Researcher: The target is a ClpX-type ZB domain-containing protein from Victivallales.

Target sequence: MEKRICEACHTATEDTFLTVGERENVCLECATKMANEAKAENRELEITDENGDAWFLCTWCEELFPESELRKEADLGHLCDRCIAAIHSRGERLSLEY

Starting minibinder: NSERRELAERLRFLVRLGRAFGFPADVDLSLSDDDFIRSVDRFVRANGPRVLSSKNRPQRVIMKAMMPILSRARALQ

Here is the predicted structure of the unmutated complex.
Amino acid sequence: MEKRICEACHTATEDTFLTVGERENVCLECATKMANEAKAENRELEITDENGDAWFLCTWCEELFPESELRKEADLGHLCDRCIAAIHSRGERLSLEY
Amino acid sequence: NSERRELAERLRFLVRLGRAFGFPADVDLSLSDDDFIRSVDRFVRANGPRVLSSKNRPQRVIMKAMMPILSRARALQ
């Protein structure tokens, strides 16, 4: 197993690496922090993986997921499957689009 | 007319969801569409800054979702 060095925190990890804006080779933990900081400042921040696929925060849990693992709700935004299940378990139904 | 009905139903959904997650919106769900929209608008104006700065993430998310709906409803008046 080969670990890679995160360009933001300089920690070696085998986790997913992302491009966050213009910063390449950012680990998932740092990318998540950067995404949430940008959200708090109302800044747009493009996050992509090595295949060029876009990643977004789940609005409810604030974790990053590739767009393919998210569903869009008209008023809540991007939601991951776990958060959709949590909302549905409270008896409310979401209007989801893919 | 039908757009205003749709906005009211989206707000009713968000109020119900908020109550399920402990969001204390003291708003009567049985009001007419217009009275309901006005009551939600009053609630958001009174409580927005407090809720948006709270540590309760579901409440922040729900409050943020209500704001553009209310903005559109005001524009339709």
């Amino acid at each position: 197993m080969e670990k890679r060095i995160c360009e933001a925190c300089h920690t070696a990890t085998e986790d997913t690496f992302l491009t966050v804006g213009e910063r390449e080779n950012v680990c998932l933990e740092c990318a998540t922090k950067m995404a949430n900081e940008a959200k708090a400042e109302n800044r747009e921040l493009e996050i992509t993986d090595e295949n060029g696929d876009a990643w977004f925060l789940c609005t409810w849990c604030e974790e990053l997921f590739p767009e393919s693992e998210l569903r869009k709700e008209a008023d809540l935004g991007h939601l991951c499957d776990r958060c959709i299940a949590a909302i549905h378990s409270r008896g409310e139904r979401l209007s989801l689009e893919y | 007319n039908s757009e205003r009905r749709e906005l009211a139903e989206r707000l009713r959904f968000l109020v119900r969801l908020g109550r399920a997650f402990g969001f204390p919106a003291d708003v009567d769900l049985s009001l007419s569409d217009d009275d309901f929209i006005r009551s939600v608008d009053r609630f958001v104006r009174a409580n927005g800054p407090r809720v948006l700065s709270s540590k309760n993430r579901p409440q922040r998310v729900i409050m943020k979702a209500m704001m553009p709906i209310l903005s559109r409803a005001r524009a339709l008046q």

Modeller: All structures and binding effects here are computed predictions, not measurements.

Researcher: Is the binder predicted to bind the target better with M67→E?

Modeller: No, about the same. Position 67 is on the binder's third helix, where neither methionine nor glutamate keeps a steady contact with the target, which may be why the added charge matters little. The starting design remains the parent, the one we edit and compare against.

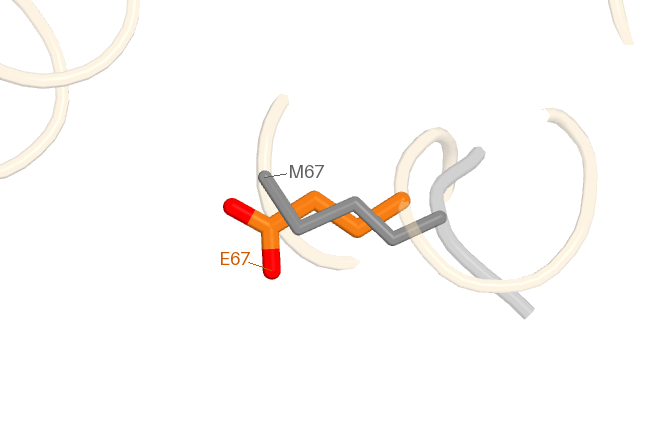
The binder's M67→E edit, old side chain gray and new one orange, with no target residue near enough to appear in blue. These views use one predicted model apiece and draw its polar contacts as dashes; the discussion ignores those that don't recur across predictions.

Researcher: Would the R57→Y design be expected to bind better or worse than the parent?

Modeller: Worse. The binder's R57, on helix 3, lies against the target's W60, C61 and E62 and forms a salt bridge with E62. Tyrosine keeps only the packing with E62. A neutral ring cannot replace the charge pairing, which probably contributes to the loss.

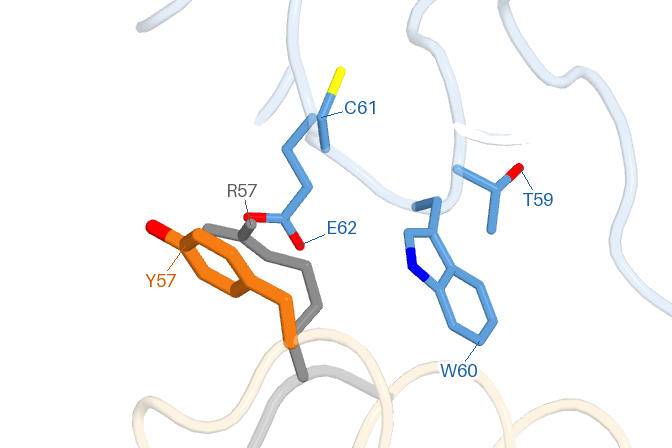
R57→Y beside the target's T59, W60, C61 and E62.

Researcher: Is M67→E/P68→R harmful or helpful to the modelled complex?

Modeller: Helpful, and this becomes the parent. On helix 3, P68 has no lasting target contact, whereas arginine donates a hydrogen bond to the backbone of the target's D75. The binder's F13 also gains contact with the target's R93. E67 still has no partner and is neutral alone, so the edit at 68 is the likelier cause, though the new hydrogen bond need not be the reason.

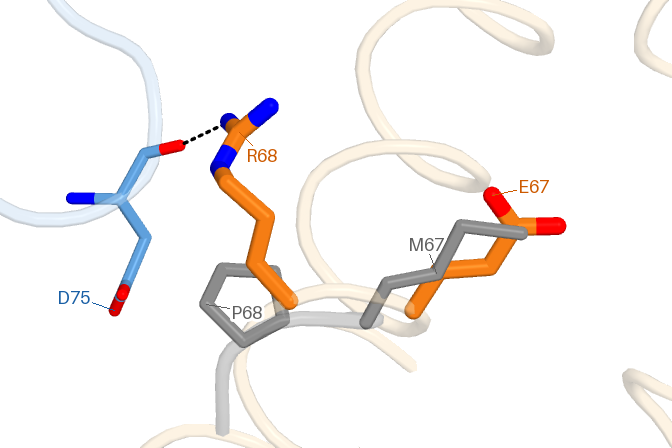
M67→E/P68→R with the target's D75.

Researcher: Does E9→N improve predicted binding?

Modeller: No, it stays about the same, and the edit is not kept. Neither glutamate nor asparagine at this helix 1 position engages the target consistently, so the negative charge seems dispensable.

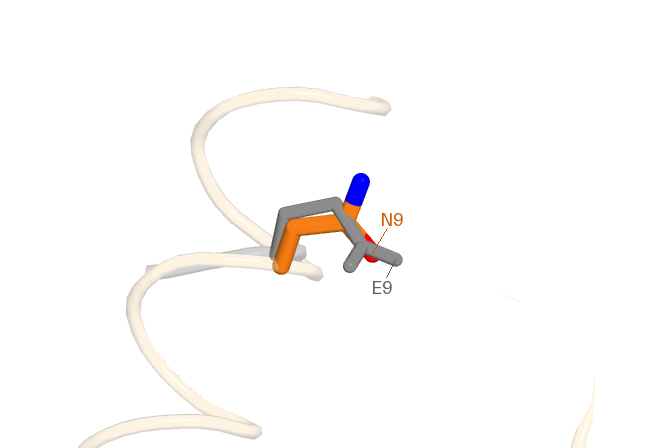
E9→N, with no target residue close enough to draw.

Researcher: Would P58→F give stronger or weaker predicted binding than the parent?

Modeller: Weaker. Both side chains rest against the target's W60 from helix 3, but other contacts shift. The binder's L17 gains the target's L76 and I87, and its A20 packs against the target's R90. Meanwhile, binder F13 loses target R93, and binder R57 loses its salt bridge to target E62. The larger ring may reseat the binder at a net cost.

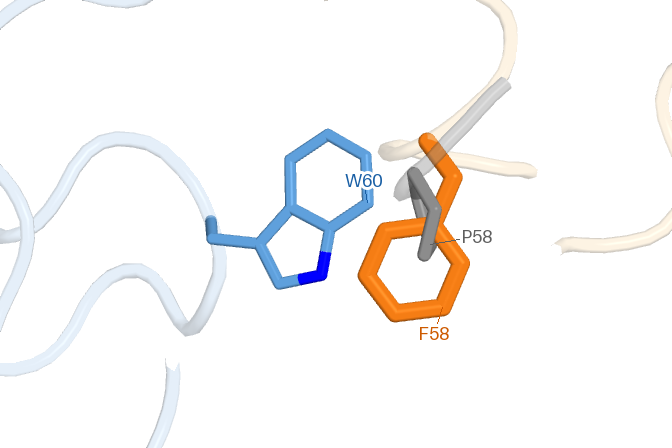
P58→F next to the target's W60.

Researcher: Is L14→A/F21→Q predicted to harm or help the complex?

Modeller: It harms it greatly, leaving no reliable placement for the binder. Both positions are on helix 1. In the parent, L14 only grazes the target's L76, while F21 nestles against the target's W60, I87 and R90. Replacing that ring with a polar amide plausibly removes important hydrophobic packing, but the two edits cannot be separated here.

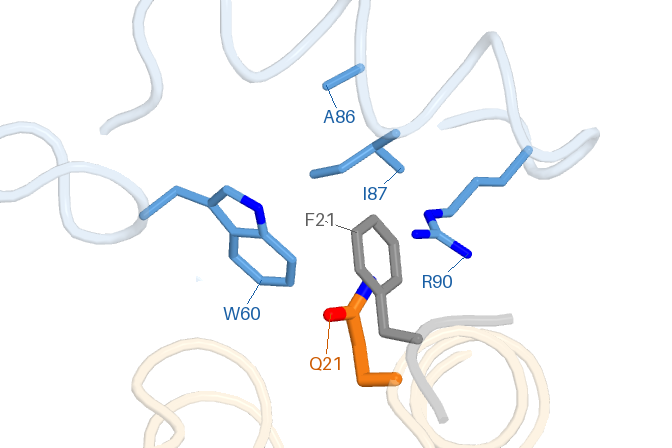
F21→Q among the target's W60, A86, I87 and R90.

Researcher: Is the binder expected to bind better with L14→P?

Modeller: No, far worse, and its bound position becomes uncertain. Leucine's marginal contact with the target's L76 hardly explains that. Proline lacks the backbone NH needed for helical hydrogen bonding, so it may distort helix 1, and leucine may also support the binder's own fold.

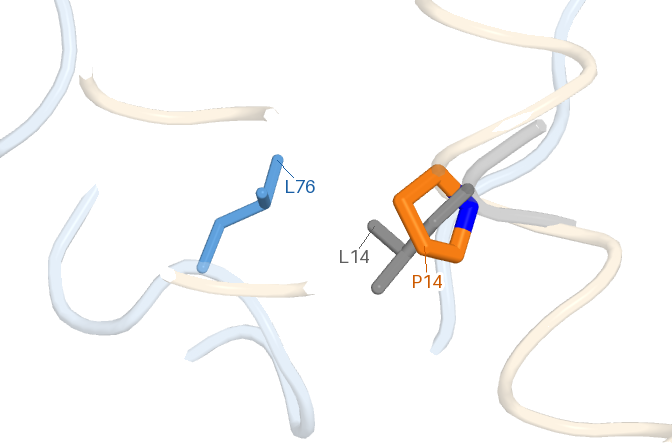
L14→P near the target's L76.

Researcher: Would R16→Y/A20→Y bind better or worse than the parent in the predictions?

Modeller: Far worse, with no dependable bound arrangement. On the parent's helix 1, R16 forms a salt bridge with the target's E92, and the backbone of A20 hydrogen-bonds to the target's R90. The tyrosines remove a positive charge and add bulk where the chains come close. Either change could be responsible.

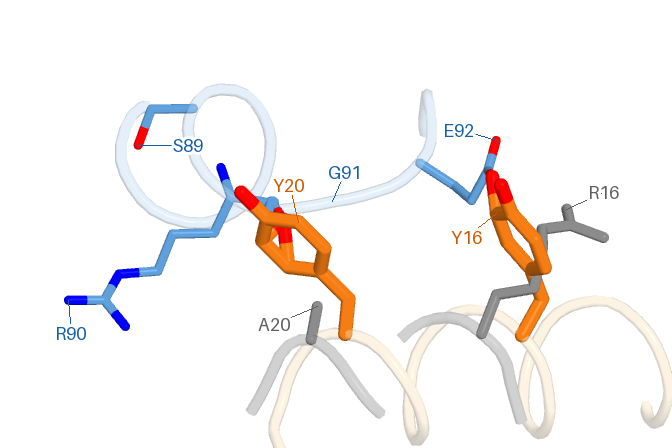
R16→Y/A20→Y alongside the target's S89, R90, G91 and E92.

Researcher: Is G18→L harmful or helpful to predicted binding?

Modeller: Helpful, so it joins E67 and R68 in the new parent. The contacts don't explain the gain: neither residue at 18 steadily touches the target, and the binder's R57 even loses its packing with the target's C61. Leucine favors a helix much more than flexible glycine does, so it may steady helix 1.

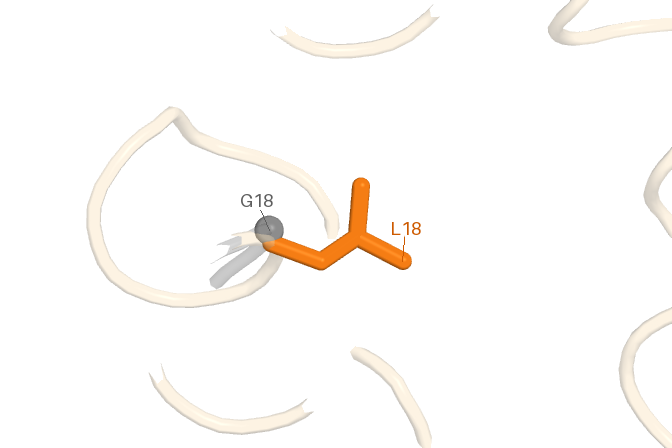
G18→L, with no target residue near enough to show.

Researcher: Does the modelled binder bind better with R68→P/R72→E?

Modeller: No, about the same, so the parent keeps both arginines. Restoring proline removes the hydrogen bond to the backbone of the target's D75, while position 72, also on helix 3, has no regular target partner either way. That hydrogen bond appears dispensable in this design, unless E72 somehow offsets its loss.

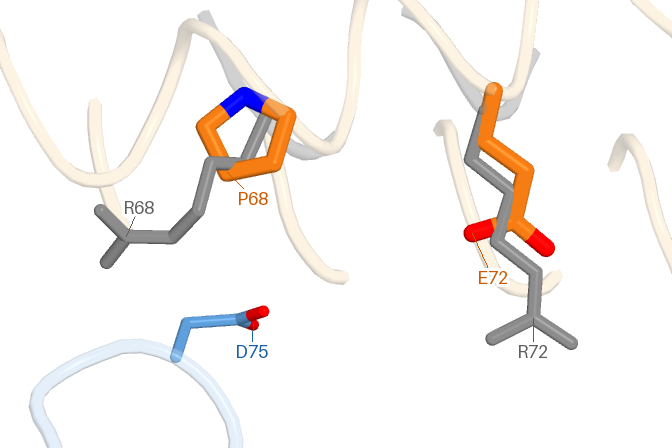
R68→P/R72→E with the target's D75.

Researcher: Should we expect the A65→D design to bind better or worse than the parent?

Modeller: Far worse, and it cannot be placed on the target with confidence. The binder's A65, on helix 3, sits against the target's D75. Aspartate would put a larger, negatively charged group beside another carboxylate, so repulsion and crowding are both likely.

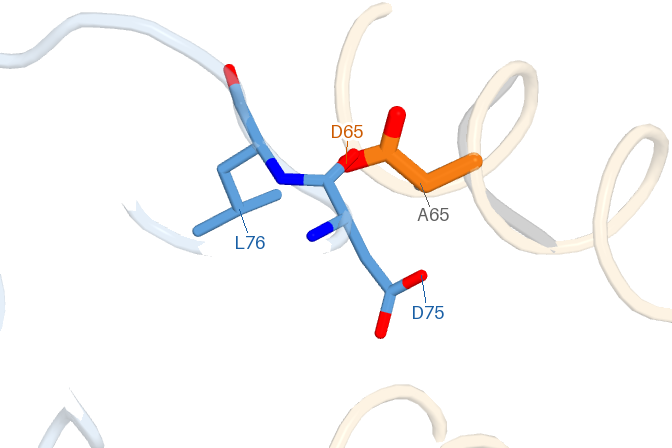
A65→D laid onto the parent's pose, near the target's D75 and L76.

Researcher: Does L17→A/I69→P harm or help the computed complex?

Modeller: It harms it severely, and no convincing binding mode emerges. In the parent, L17 on helix 1 leans on the target's E92, and I69 on helix 3 meets the target's D75. Alanine offers less packing surface, and proline may disrupt helix 3. Their separate effects are unknown.

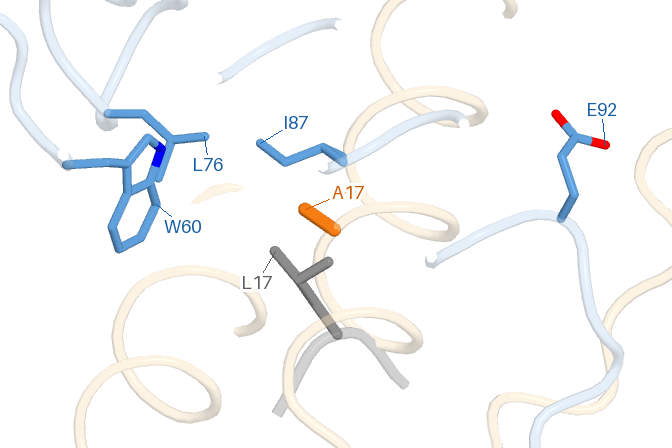
L17→A amid the target's W60, L76, I87 and E92.

Researcher: Is predicted binding better with R57→Y/V61→M?

Modeller: No, far worse. Arginine's salt bridge to the target's E62 and hydrogen bond to the target's W60 backbone disappear. Tyrosine packs against both residues and hydrogen-bonds to the target's K39, E62 and T59 backbone. One turn along helix 3, valine touches the target's T59 and W60, but methionine retains only W60. The new hydrogen bonds may be a poor exchange for the charge pair, though methionine could also contribute.

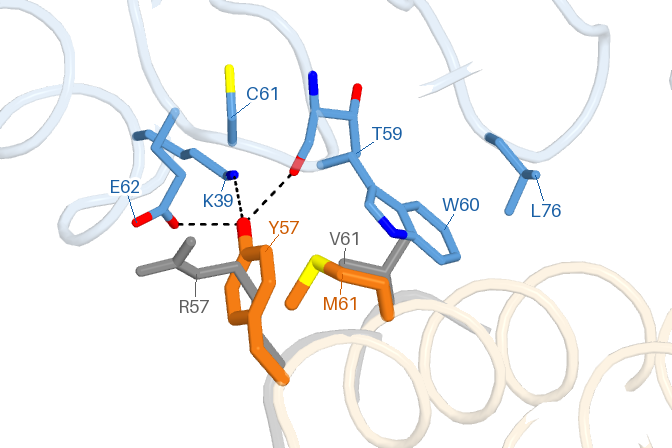
R57→Y/V61→M with the target's K39, T59, W60, C61, E62 and L76.

Researcher: Would R10→G/L14→P be predicted to bind better or worse than the parent?

Modeller: Far worse, without a trustworthy pose. Glycine cannot make the salt bridge from the binder's R10 to the target's D75, and proline replaces a leucine that just brushes the target's D75 and L76. Both can destabilize helix 1. Since L14→P is very damaging alone, this says little about R10.

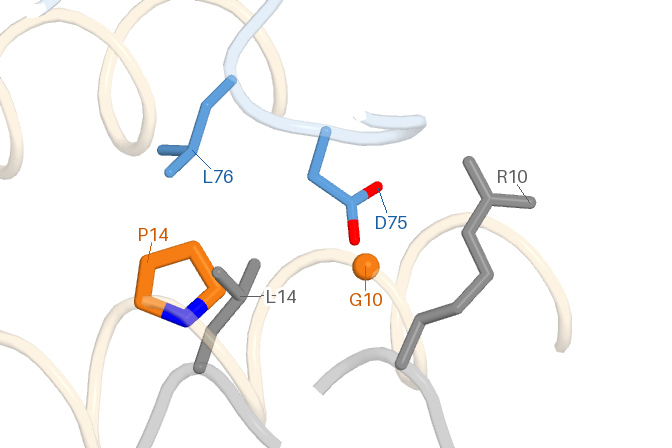
R10→G/L14→P near the target's D75 and L76.

Researcher: Is R16→A/R57→H harmful or helpful in the predictions?

Modeller: Very harmful. Alanine at 16 gives up packing and a salt bridge with the target's E92, touching the target's L94 instead. Histidine at 57 hydrogen-bonds to the target's T59 and W60 backbones and lies against W60 and E62, but makes no salt bridge. Binder L17 gains target I87, while binder F13 loses target E92, R93 and L94. The lost charge pairs and aromatic packing probably outweigh the gains, though neither edit can be singled out.

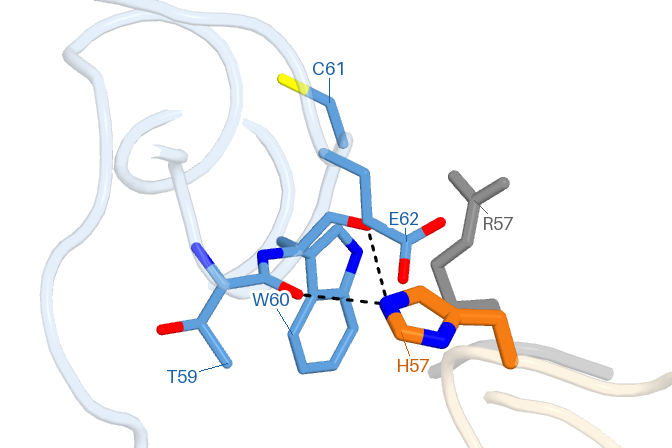
R57→H beside the target's T59, W60, C61 and E62.

Researcher: Does R10→H/P58→F make the binder bind better in the model?

Modeller: No, far worse, and where it sits is unclear. Histidine is shorter than arginine and mostly neutral, so it is unlikely to preserve the salt bridge to the target's D75. Phenylalanine replaces the compact proline against the target's W60, an edit already unfavorable in an earlier parent. Both may contribute.

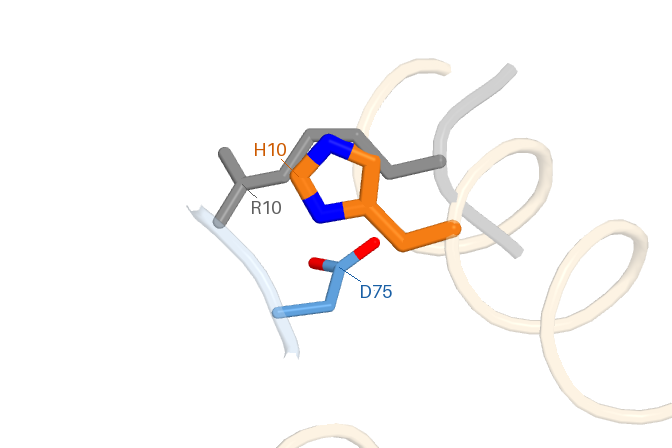
R10→H near the target's D75.

Researcher: Would R10→P/F21→Q have better or worse computed binding than the parent?

Modeller: Far worse, with no well-defined complex. The edits remove the arginine that pairs with the target's D75 and the ring that meets the target's W60, I87 and R90, and put proline into helix 1. F21→Q again comes with another edit, so its own cost remains uncertain.

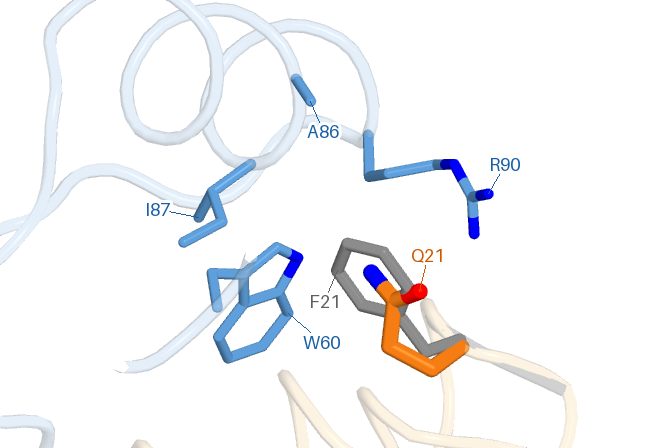
F21→Q laid onto the parent's pose, among the target's W60, A86, I87 and R90.

Researcher: Is A20→K/A65→E expected to harm or help the complex?

Modeller: To harm it greatly, with no credible docking. In the parent, the A20 backbone hydrogen-bonds to the target's R90, and A65 touches the target's D75. Each edit brings a longer side chain near a like charge, lysine by arginine and glutamate by aspartate. Repulsion or crowding at either site could explain the result.

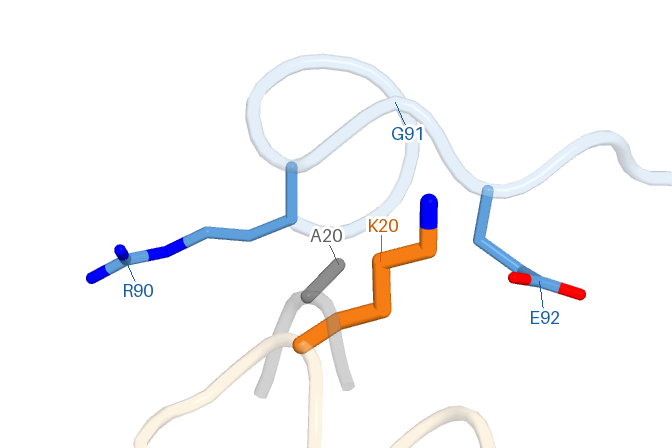
A20→K beside the target's R90, G91 and E92.

Researcher: Is the binder predicted to bind better with F13→A?

Modeller: No, far worse. From helix 1, the phenylalanine ring spreads across the target's E92, R93 and L94. Alanine holds none of those contacts, and the binder's R16 also loses its packing against the target's E92. This single edit suggests that the loop needs a broad side chain to rest against.

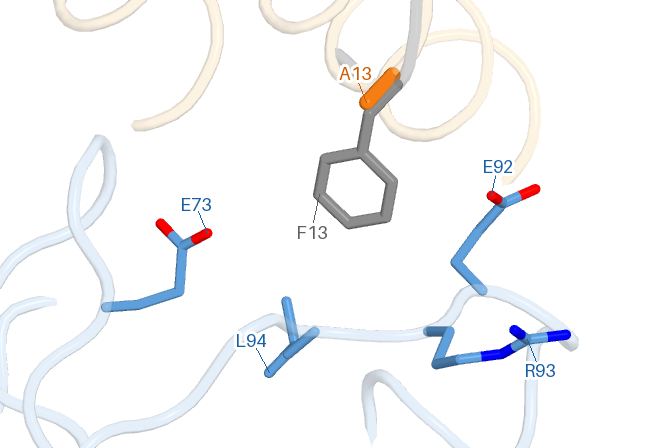
F13→A with the target's E73, E92, R93 and L94.

Researcher: Which design comes out best overall?

Modeller: The one carrying G18→L/M67→E/P68→R. It is predicted to bind far better than the start, with a confidently modelled interface.

Its sequence: NSERRELAERLRFLVRLLRAFGFPADVDLSLSDDDFIRSVDRFVRANGPRVLSSKNRPQRVIMKAMERILSRARALQ

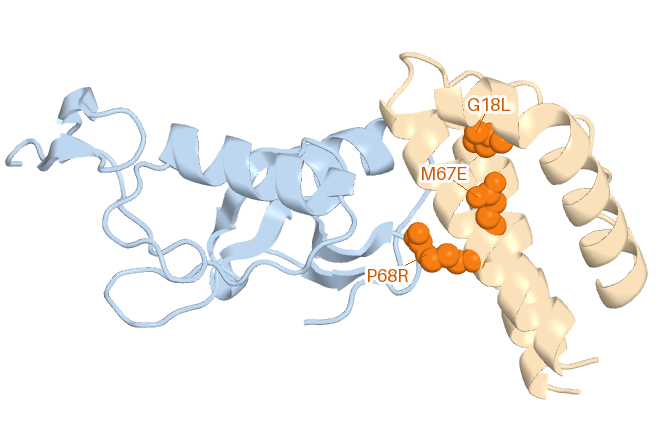
The final complex, target pale blue and binder pale orange, with side chains that differ from the start as orange spheres.

Researcher: What does this target want from a binder?

Modeller: The predictions favor hydrophobic packing combined with arginines that meet the target's acidic residues. Single edits support a large aromatic at binder position 13 against the target's E92 to L94 loop, arginine at 57 for the target's E62, compact proline at 58 against the target's W60, and small, uncharged alanine at 65 beside the target's D75.

The favored design also pairs binder R10 and R16 with target D75 and E92, keeps a small A20 by the target's R90, and gathers its F21, V61 and I62 around the target's W60. Its L17 and I69 add nonpolar packing. Support for these comes only from contacts or combined edits. Leucine is preferred to glycine at binder position 18 despite having no steady target contact, while arginine at 68 appears useful but not essential.

The predictions argue against new prolines within the helices, especially at binder position 14, acidic side chains at 65, shrinking F13, and trading salt bridges for neutral contacts.